The target is an Hpt domain-containing protein from Roseovarius nanhaiticus.

Target sequence: MYQNDLSTFSEGLLRVRARFINELEEKRLRLTQLRSHLQSHEQSHAASREIGQICHKIAGTAATLGFPVLGKYALAIDGAIDQRSTNLPSPSAELRCDIDDLITEIERIQATTA

Starting antibody Fv: VH: EVKLVESEGGLVQPGSSMKFSCTASGFTFNLHDMAWVRQVPGKGLEWVANIEDDTGDTDYLDSLKSRFIISRDNAKNILYLQMSSLKSEDTATYYCARGFPGGPMSYWGQGTTLTVSS VL: DIVMTQSQKFMSTSVGDRVSVTCKASQNINNELAWYQQKPGQSPKALIYSASVRYSGVPDRFTGSGSGTDFTLTINNVQSEDLAYFCQQYYSSVYTFGGGTKLEIK

The predicted pose of the binder on its target:
């Protein structure tokens, strides 16, 4: 099983997990839109910043809620974008692929928890 | 663009050893499980071995476990397959593949052919 | 080991047709099934995972369905380059593939 054993979760944690799962569709749609903006030099900086904010939130909670792979992907993207304390270069092919993998992982979670 | 490039194949005699490498680019290598899958001409696909991303934990097809070793170098983005005591039934095209944890092969290399023949 | 059976090794079809490729698992594998396409002389290409989820860039003419033991890949608008299709289970740590189904395009 890809996810942690839920039998150890408190009722409160299960409710937070359910809310997180319900919110994943909206995050998936927003990440997809922002991903498409990375190809535009006018939009890429703002898109990268918002992707980083979404990934930061996912990374902070996903593993605790039983989604360690999602958390790992989000942490790597957050770290790569957080390097922007200097001039932000165009997103690398690696970063774009890692974002695509994050979106795919959300889709995989939705397929297994629906 | 995800790219997996296997090292050159070869013709070897039974009992020989050989090592394949697979160079990965276009994704963060240490976030993904990697695998080797082989295909005998005219037959189906056979999973050979899997290696987990950070832990390095490995799984093998039971019949190959004593002769094949999968390994990875996350600093160089290289996956390896060391094969020893090769037999004619090991003749196949070997594919490097990128997996998800727990399973499916999202990207495949071009394949490299091993021929074991006397 | 979990045996994956694709009972039709060859299927005759024409460009533009709708075809269904089946795959049966020897035990329940939930939705932990992937589909691959392979053209002659090429490596496999990933189409579908979790039984029904398309990888990015895979056309929507490919549809996966099923759960448990019985799975189907439906291919709408068959094209001349659609050749061989393999299923794979990843429910167990010993991954196994179906024997494949080759489309013969008329």
């Amino acid at each position: 099983m890809y996810q942690n054993d839920l039998s150890t979760f408190s009722e409160g944690l299960l409710r937070v997990r359910a809310r997180f799962i319900n919110e994943l569709e909206e995050k998936r749609l927003r990440l997809t839109q922002l991903r498409s903006h990375l190809q535009s030099h006018e939009q890429s900086h703002a898109a990268s910043r918002e992707i980083g904010q979404i990934c930061h939130k996912i990374a902070g909670t996903a593993a605790t809620l039983g989604f360690p792979v999602l958390g790992k992907y989000a942490l790597a993207i957050d770290g790569a974008i957080d390097q922007r304390s200097t001039n932000l270069p165009s997103p690398s092919a690696e970063l774009r692929c890692d974002i695509d993998d994050l979106i795919t992982e959300i889709e995989r979670i939705q397929a297994t928890t629906a | 663009e995800v790219k997996l490039v296997e090292s050159e194949g070869g013709l070897v005699q039974p009992g020989s050893s050989m090592k394949f490498s697979c160079t990965a680019s276009g994704f963060t290598f240490n976030l993904h499980d990697m695998a080797w899958v082989r295909q005998v001409p005219g037959k189906g696909l056979e999973w050979v071995a899997n290696i987990e991303d950070d832990t390095g934990d490995t799984d093998y097809l039971d019949s190959l476990k004593s002769r094949f070793i999968i390994s990875r170098d996350n600093a160089k983005n290289i996956l390896y397959l060391q094969m020893s005591s090769l037999k004619s039934e090991d003749t196949a095209t070997y594919y490097c593949a990128r997996g998800f944890p727990g399973g499916p092969m999202s990207y495949w290399g071009q394949g490299t052919t091993l021929t074991v023949s006397s | 080991d979990i045996v994956m059976t694709q009972s039709q090794k060859f299927m005759s079809t024409s460009v533009g047709d709708r075809v269904s490729v089946t795959c049966k698992a020897s035990q329940n594998i939930n939705n932990e099934l992937a589909w691959y396409q392979q053209k002659p002389g090429q490596s496999p290409k990933a189409l579908i995972y979790s039984a029904s989820v398309r990888y990015s860039g895979v056309p929507d003419r490919f549809t996966g369905s099923g759960s448990g033991t019985d799975f189907t890949l439906t291919i709408n608008n068959v094209q001349s380059e659609d050749l061989a299709y393999f299923c794979q289970q990843y429910y167990s740590s010993v991954y196994t593939f179906g024997g494949g189904t080759k489309l013969e395009i008329k």

Nothing here was tested at the bench: the structures and all changes in binding are a model's predictions.

The first step is H:F27Y + L:E32I, and predicted binding is sharply reduced. (H: and L: mark the antibody's heavy and light chains, each numbered sequentially; residues without a prefix belong to the target.) In the starting design, H:Phe27 in CDR-H1 rests against Cys97, while L:Glu32 in CDR-L1 only grazes Tyr2. The variant has no reliable pose, so its contacts cannot be read. A hydroxyl may fit poorly on a ring used for nonpolar packing, but either edit could be responsible. The starting design remains the running best.

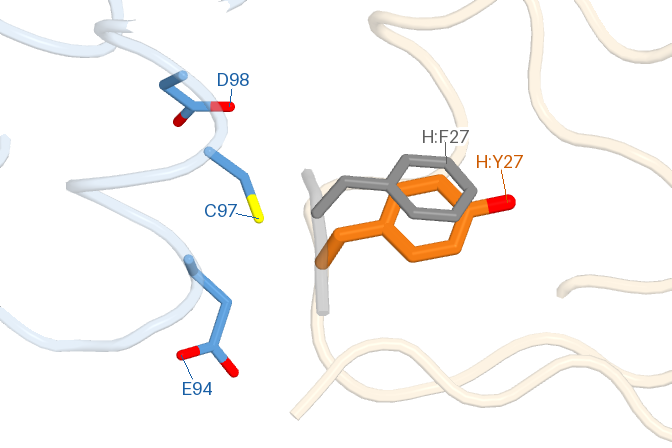
H:F27Y near Glu94, Cys97 and Asp98, with the old side chain gray, the new one orange and target residues blue. Each close-up shows one of several predicted models, with close polar atoms joined by dashes; the description keeps to bonds found in a majority of the models.

With H:G26Y + H:F27L, the modelled interaction gets much weaker. H:Gly26 lies just within reach of Ala93, Glu94 and Cys97, and the edits put a large ring there while removing the neighboring one that packs on Cys97. Again the antibody cannot be placed with confidence. Crowding, or the loss of glycine's backbone freedom, could contribute. Both edits are dropped.

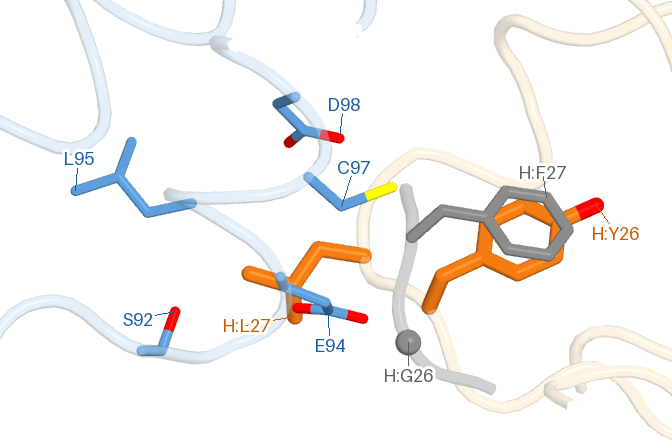
H:G26Y + H:F27L laid onto the earlier pose, with Ser92, Glu94, Leu95, Cys97 and Asp98.

Next comes H:G26I + H:R98F, which is predicted to bind far worse. A branched side chain replaces the same glycine, and H:Arg98 in CDR-H3 gives up the charge that forms a salt bridge with Asp101. Phenylalanine cannot pair with a carboxylate in that way. With two edits and no trustworthy pose, however, the cost cannot be divided between them.

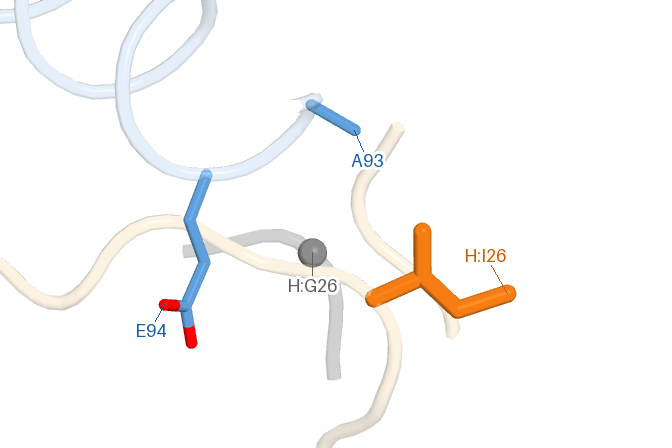
H:G26I laid onto the earlier pose, beside Ala93 and Glu94.

H:R98S is made alone, and predicted affinity falls steeply. Serine is short and neutral, so it cannot reproduce the salt bridge to Asp101, and no dependable pose emerges. Both replacements of this arginine remove its charge, suggesting that the ion pair helps anchor the complex, although the arginine may also support its own loop.

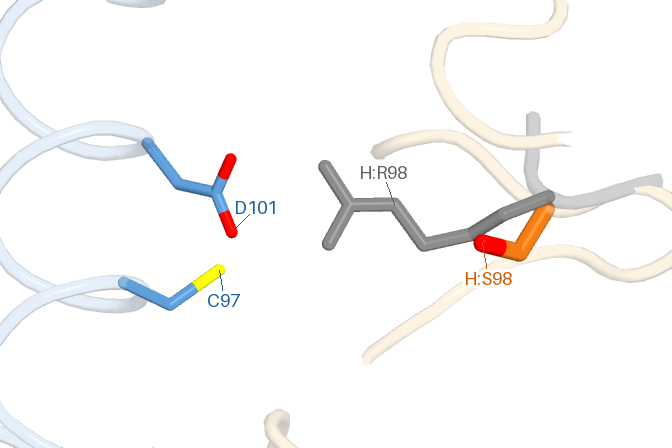
H:R98S laid onto the earlier pose, with Cys97 and Asp101.

The H:P101R variant is expected to be a much weaker binder. H:Pro101 in CDR-H3 sits against Val69, a compact nonpolar pairing, and its ring restrains the backbone. Arginine is long, flexible and charged, so it plausibly sacrifices both benefits. The new pose is too uncertain to confirm this, and the starting design stays in place.

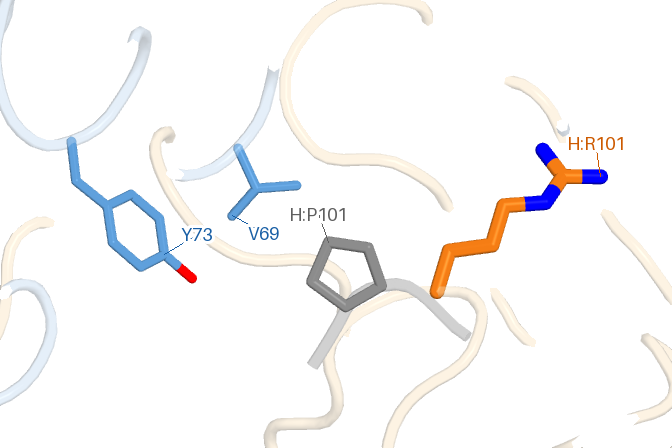
H:P101R near Val69 and Tyr73.

For H:T55S + L:Y49F, predicted binding is greatly improved. Position 55 in CDR-H2 makes no lasting target contact as either threonine or serine. The framework residue L:Tyr49 packs against Thr104 and Arg108 and forms a hydrogen bond to the backbone of Thr104; phenylalanine keeps the packing without that bond. The hydroxyl therefore seems dispensable, and a plain ring may be easier to bury here. The contacts do not account for so large a gain, and neither edit can claim it alone. Both enter the running best.

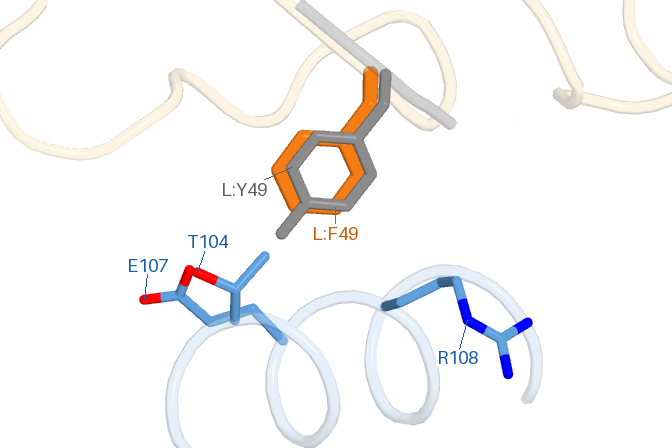
L:Y49F beside Thr104, Glu107 and Arg108.

H:T28S leaves predicted binding essentially unchanged. H:Thr28 in CDR-H1 makes hydrogen bonds to Asp98 through both its backbone and its side chain, and serine preserves the two. The methyl group of threonine apparently adds little. With nothing gained, the running best keeps threonine.

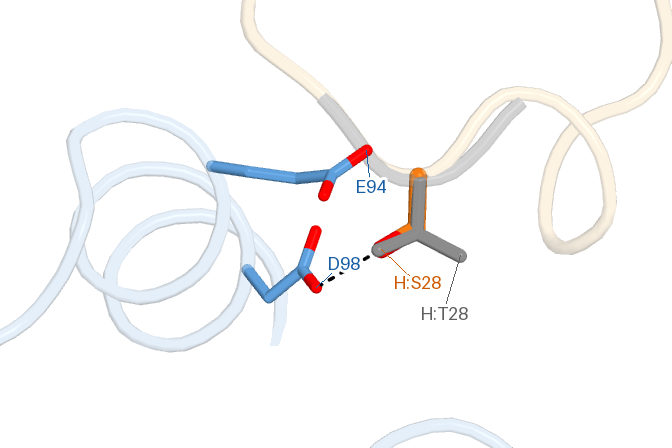
H:T28S near Glu94 and Asp98.

After H:S106N, predicted affinity rises. H:Ser106 in CDR-H3 has no steady partner on the target, whereas asparagine just reaches Asp101. Larger changes appear elsewhere: H:Glu1 packs against Ala93 and forms a salt bridge with Arg96, and the backbone of H:Pro101 gains a hydrogen bond to Arg108. The neutral amide may help by adjusting how the loop and the whole antibody sit. This edit is carried forward.

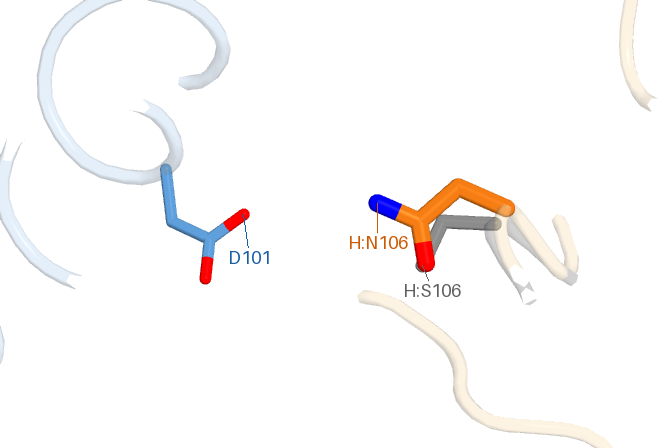
H:S106N beside Asp101.

The modelled interaction gets weaker with L:N31Q. L:Asn31 in CDR-L1 forms a hydrogen bond to the backbone of Ala111, but glutamine finds no stable contact. H:His32 gains packing on Tyr73, while the contacts of H:Glu1 with Ala93, H:Pro101 with Arg108 and L:Phe49 with Glu107 disappear. One extra methylene probably puts the same amide in the wrong place for its partner, and asparagine is retained.

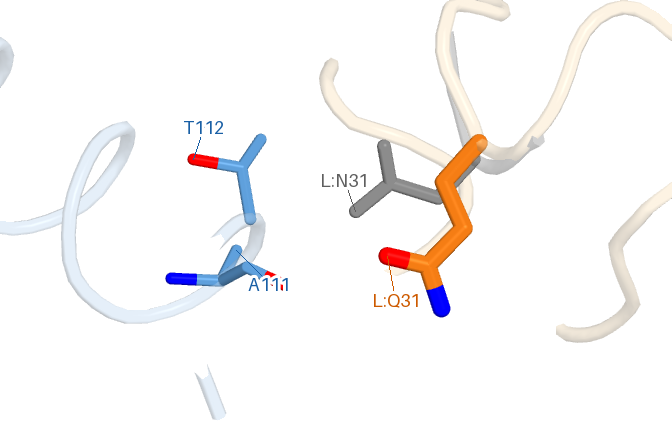
L:N31Q near Ala111 and Thr112.

H:L31R + H:D53E is predicted to bind much worse. H:Leu31 in CDR-H1 lies across Lys72, Tyr73 and Ala76; arginine keeps only the Ala76 packing and adds a salt bridge to Asp98. In CDR-H2, glutamate preserves the salt bridge that H:Asp53 makes with Lys72. However, H:Asp54 loses its own bridge to that lysine, and the backbone hydrogen bonds from H:Thr28 to Asp98 and from H:Pro101 to Arg108 break. The new ion pair seems a poor trade for all this, though the edits' separate effects are unknown. Neither is kept.

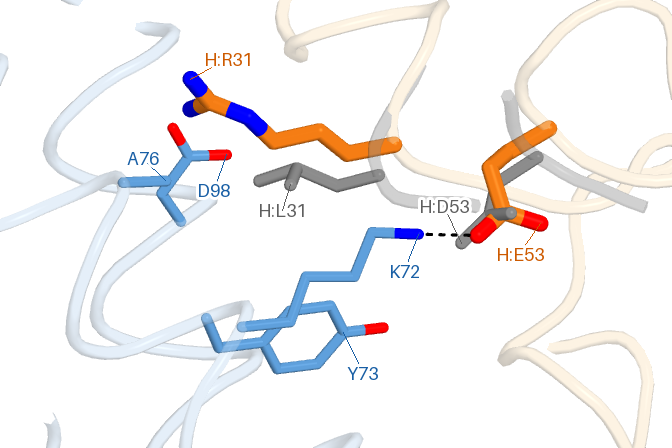
H:L31R + H:D53E with Lys72, Tyr73, Ala76 and Asp98.

With H:M105I, the design is expected to be a stronger binder. Neither side chain at this CDR-H3 position holds a contact with the target, and the only change at the interface is that H:Glu1 stops packing on Ala93. The contacts thus offer no explanation. The stiffer, branched isoleucine might steady the loop from within. It joins the running best.

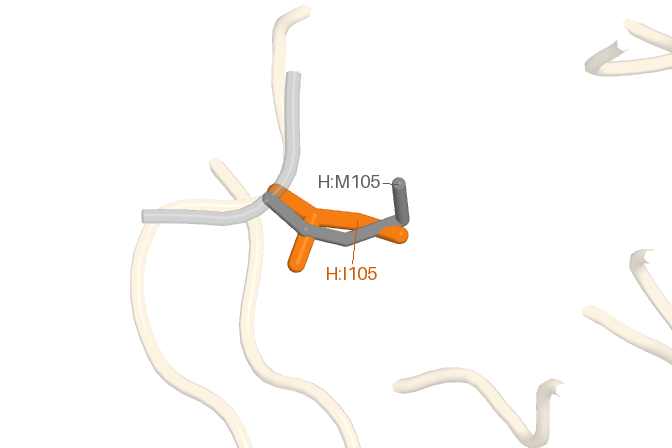
H:M105I, with no target residue close enough to be drawn.

The next step, H:F100S + H:G102T, makes little difference to predicted affinity. H:Phe100 in CDR-H3 covers Tyr73, Asp101 and Thr104, while serine merely brushes Tyr73. Two positions along, a glycine that hardly reaches Arg108 becomes a threonine that packs against Val69 and Arg108 and forms hydrogen bonds with Glu105 and Arg108. H:His32 also picks up Tyr73, and H:Asp54 loses its bridge to Lys72. Gains and losses may be cancelling, but neither edit is tested alone. The running best stays as it is.

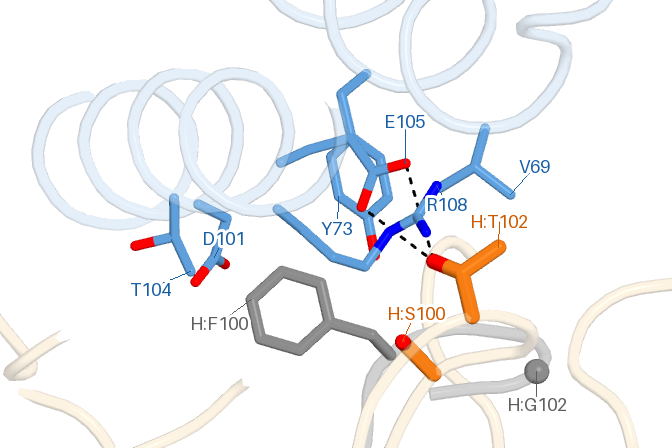
H:F100S + H:G102T with Val69, Tyr73, Asp101, Thr104, Glu105 and Arg108.

Predicted binding is reduced by H:L31W. Tryptophan keeps leucine's packing on Tyr73 and Ala76, extends to Ile77, Asp98 and Asp101, and adds a backbone hydrogen bond to Tyr73, but it lets go of Lys72. Touching more of the target need not mean fitting it better: the bulky ring may shield two carboxylates from water without compensating them. Arginine here also lost the Lys72 packing, which may be part of why leucine fits. Leucine stays.

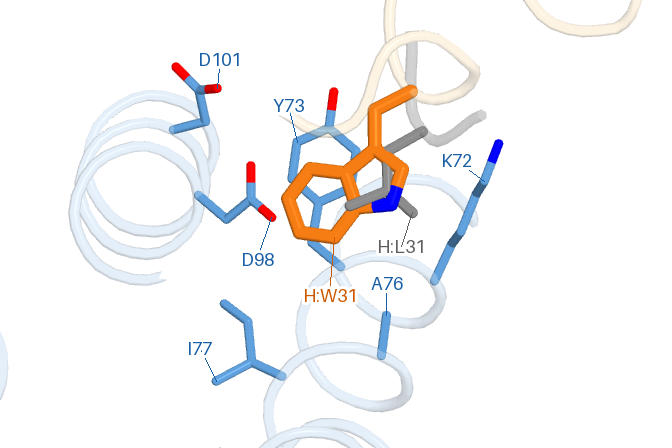
H:L31W among Lys72, Tyr73, Ala76, Ile77, Asp98 and Asp101.

Under H:N106D + L:F49Y, the modelled interaction becomes far weaker. The light touch of H:Asn106 on Asp101 turns into a close approach between two negative charges. The restored L:Tyr49 still packs on Thr104 and Arg108, but meets Glu107 through a hydrogen bond instead of packing, and L:Val53 loses its packing on Glu107 too. Charge repulsion is a plausible cause, though the returning hydroxyl may share in it. Both edits are discarded.

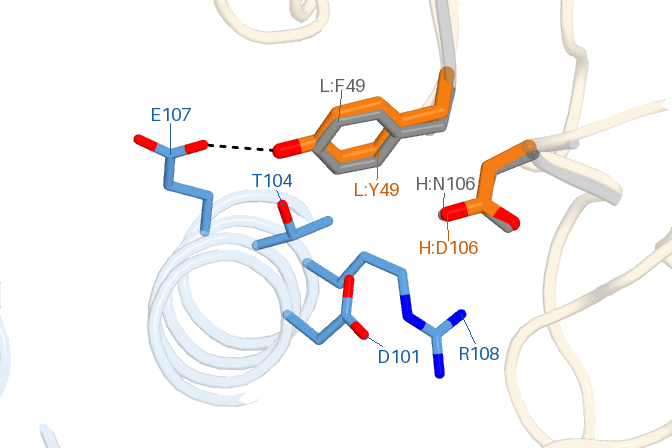
H:N106D + L:F49Y with Asp101, Thr104, Glu107 and Arg108.

H:N106E, on its own, also brings a large fall in predicted affinity. Glutamate makes no steady target contact, and the interface shifts around it. H:Thr28 loses its backbone bond to Asp98, H:Asp54 its bridge to Lys72 and H:Phe100 its packing on Tyr73. A new backbone bond from H:Leu31 to Lys72 and packing of H:His32 on Tyr73 do not make up the difference. Both acids tried here are consistent with negative charge being unwelcome near Asp101, so asparagine remains.

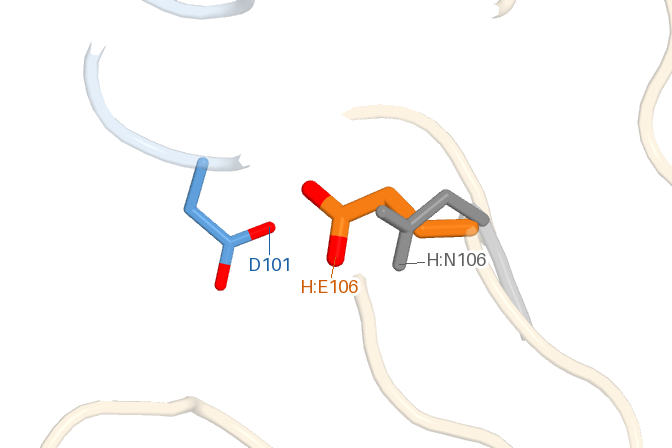
H:N106E near Asp101.

Tried without a partner edit, H:F27L is predicted to bind worse. Where phenylalanine packs against Cys97, the smaller leucine only skims Glu94 and Cys97. H:Val2 moves onto Cys97 and H:His32 onto Tyr73, but the H:Thr28 backbone bond to Asp98 and the H:Asp54 bridge to Lys72 are lost. The ring may both fill this spot and hold CDR-H1 in register, and it is kept.

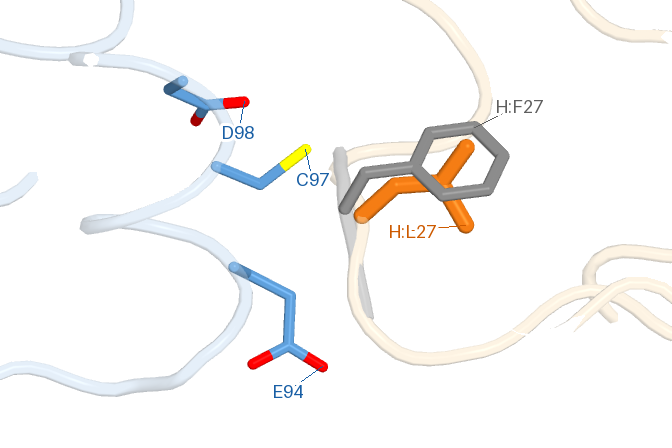
H:F27L beside Glu94, Cys97 and Asp98.

H:F100D + H:P101L is expected to be a far weaker binder. Aspartate exchanges the broad packing of H:Phe100 for a hydrogen bond to Tyr73, and leucine fails to keep proline's contact with Val69. H:Leu31 gains a backbone bond to Lys72 and H:His32 packs on Tyr73, while the H:Thr28 backbone bond and the H:Asp54 bridge break again. Lost packing, a looser loop and another acid near Asp101 could each contribute. Neither edit is carried forward.

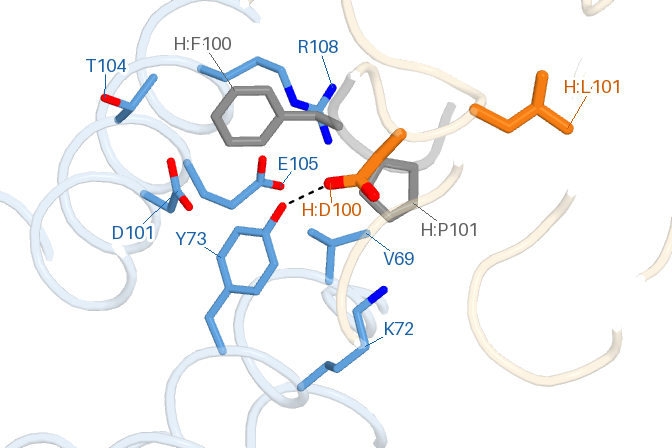
H:F100D + H:P101L with Val69, Lys72, Tyr73, Asp101, Thr104, Glu105 and Arg108.

The best design overall carries H:T55S + H:M105I + H:S106N + L:Y49F. It has a confidently modelled interface and is predicted to bind far better than the start.

Final sequence: VH: EVKLVESEGGLVQPGSSMKFSCTASGFTFNLHDMAWVRQVPGKGLEWVANIEDDSGDTDYLDSLKSRFIISRDNAKNILYLQMSSLKSEDTATYYCARGFPGGPINYWGQGTTLTVSS VL: DIVMTQSQKFMSTSVGDRVSVTCKASQNINNELAWYQQKPGQSPKALIFSASVRYSGVPDRFTGSGSGTDFTLTINNVQSEDLAYFCQQYYSSVYTFGGGTKLEIK

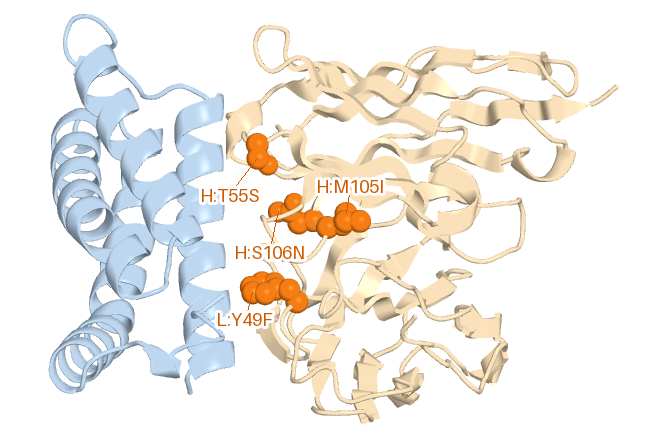
The whole final complex, with the target pale blue, the antibody pale orange and side chains that differ from the start as orange spheres.

On this helical surface, the predictions favor a positive charge at H:98 to pair with Asp101, supported by a hydrogen bond from H:His32, and a neutral amide nearby at H:106. Lys72 is met by the aspartates at H:53 and H:54. Asp98 takes a small hydroxyl side chain at H:28, either threonine or serine, and the backbone of Ala111 suits the short amide of L:Asn31.

The favored packing comes from phenylalanine at H:27 on Cys97, leucine at H:31 across Lys72, Tyr73 and Ala76, and proline at H:101 on Val69. H:Phe100 covers Tyr73, Asp101 and Thr104, although serine is tolerated there when accompanied by H:Thr102. On the light chain, L:Phe49, L:Val53 and L:Tyr55 together cover Thr104, Glu107 and Arg108. Away from the target, isoleucine is preferred to methionine at H:105, while L:Phe49 and H:Ser55 show their predicted benefit only as a pair.

The predictions argue against removing H:Arg98, placing an acid at H:106, replacing H:Pro101, shrinking H:Phe27 or enlarging position 31 of either chain. Bulky residues at H:26 also look risky, though they appear only alongside other edits.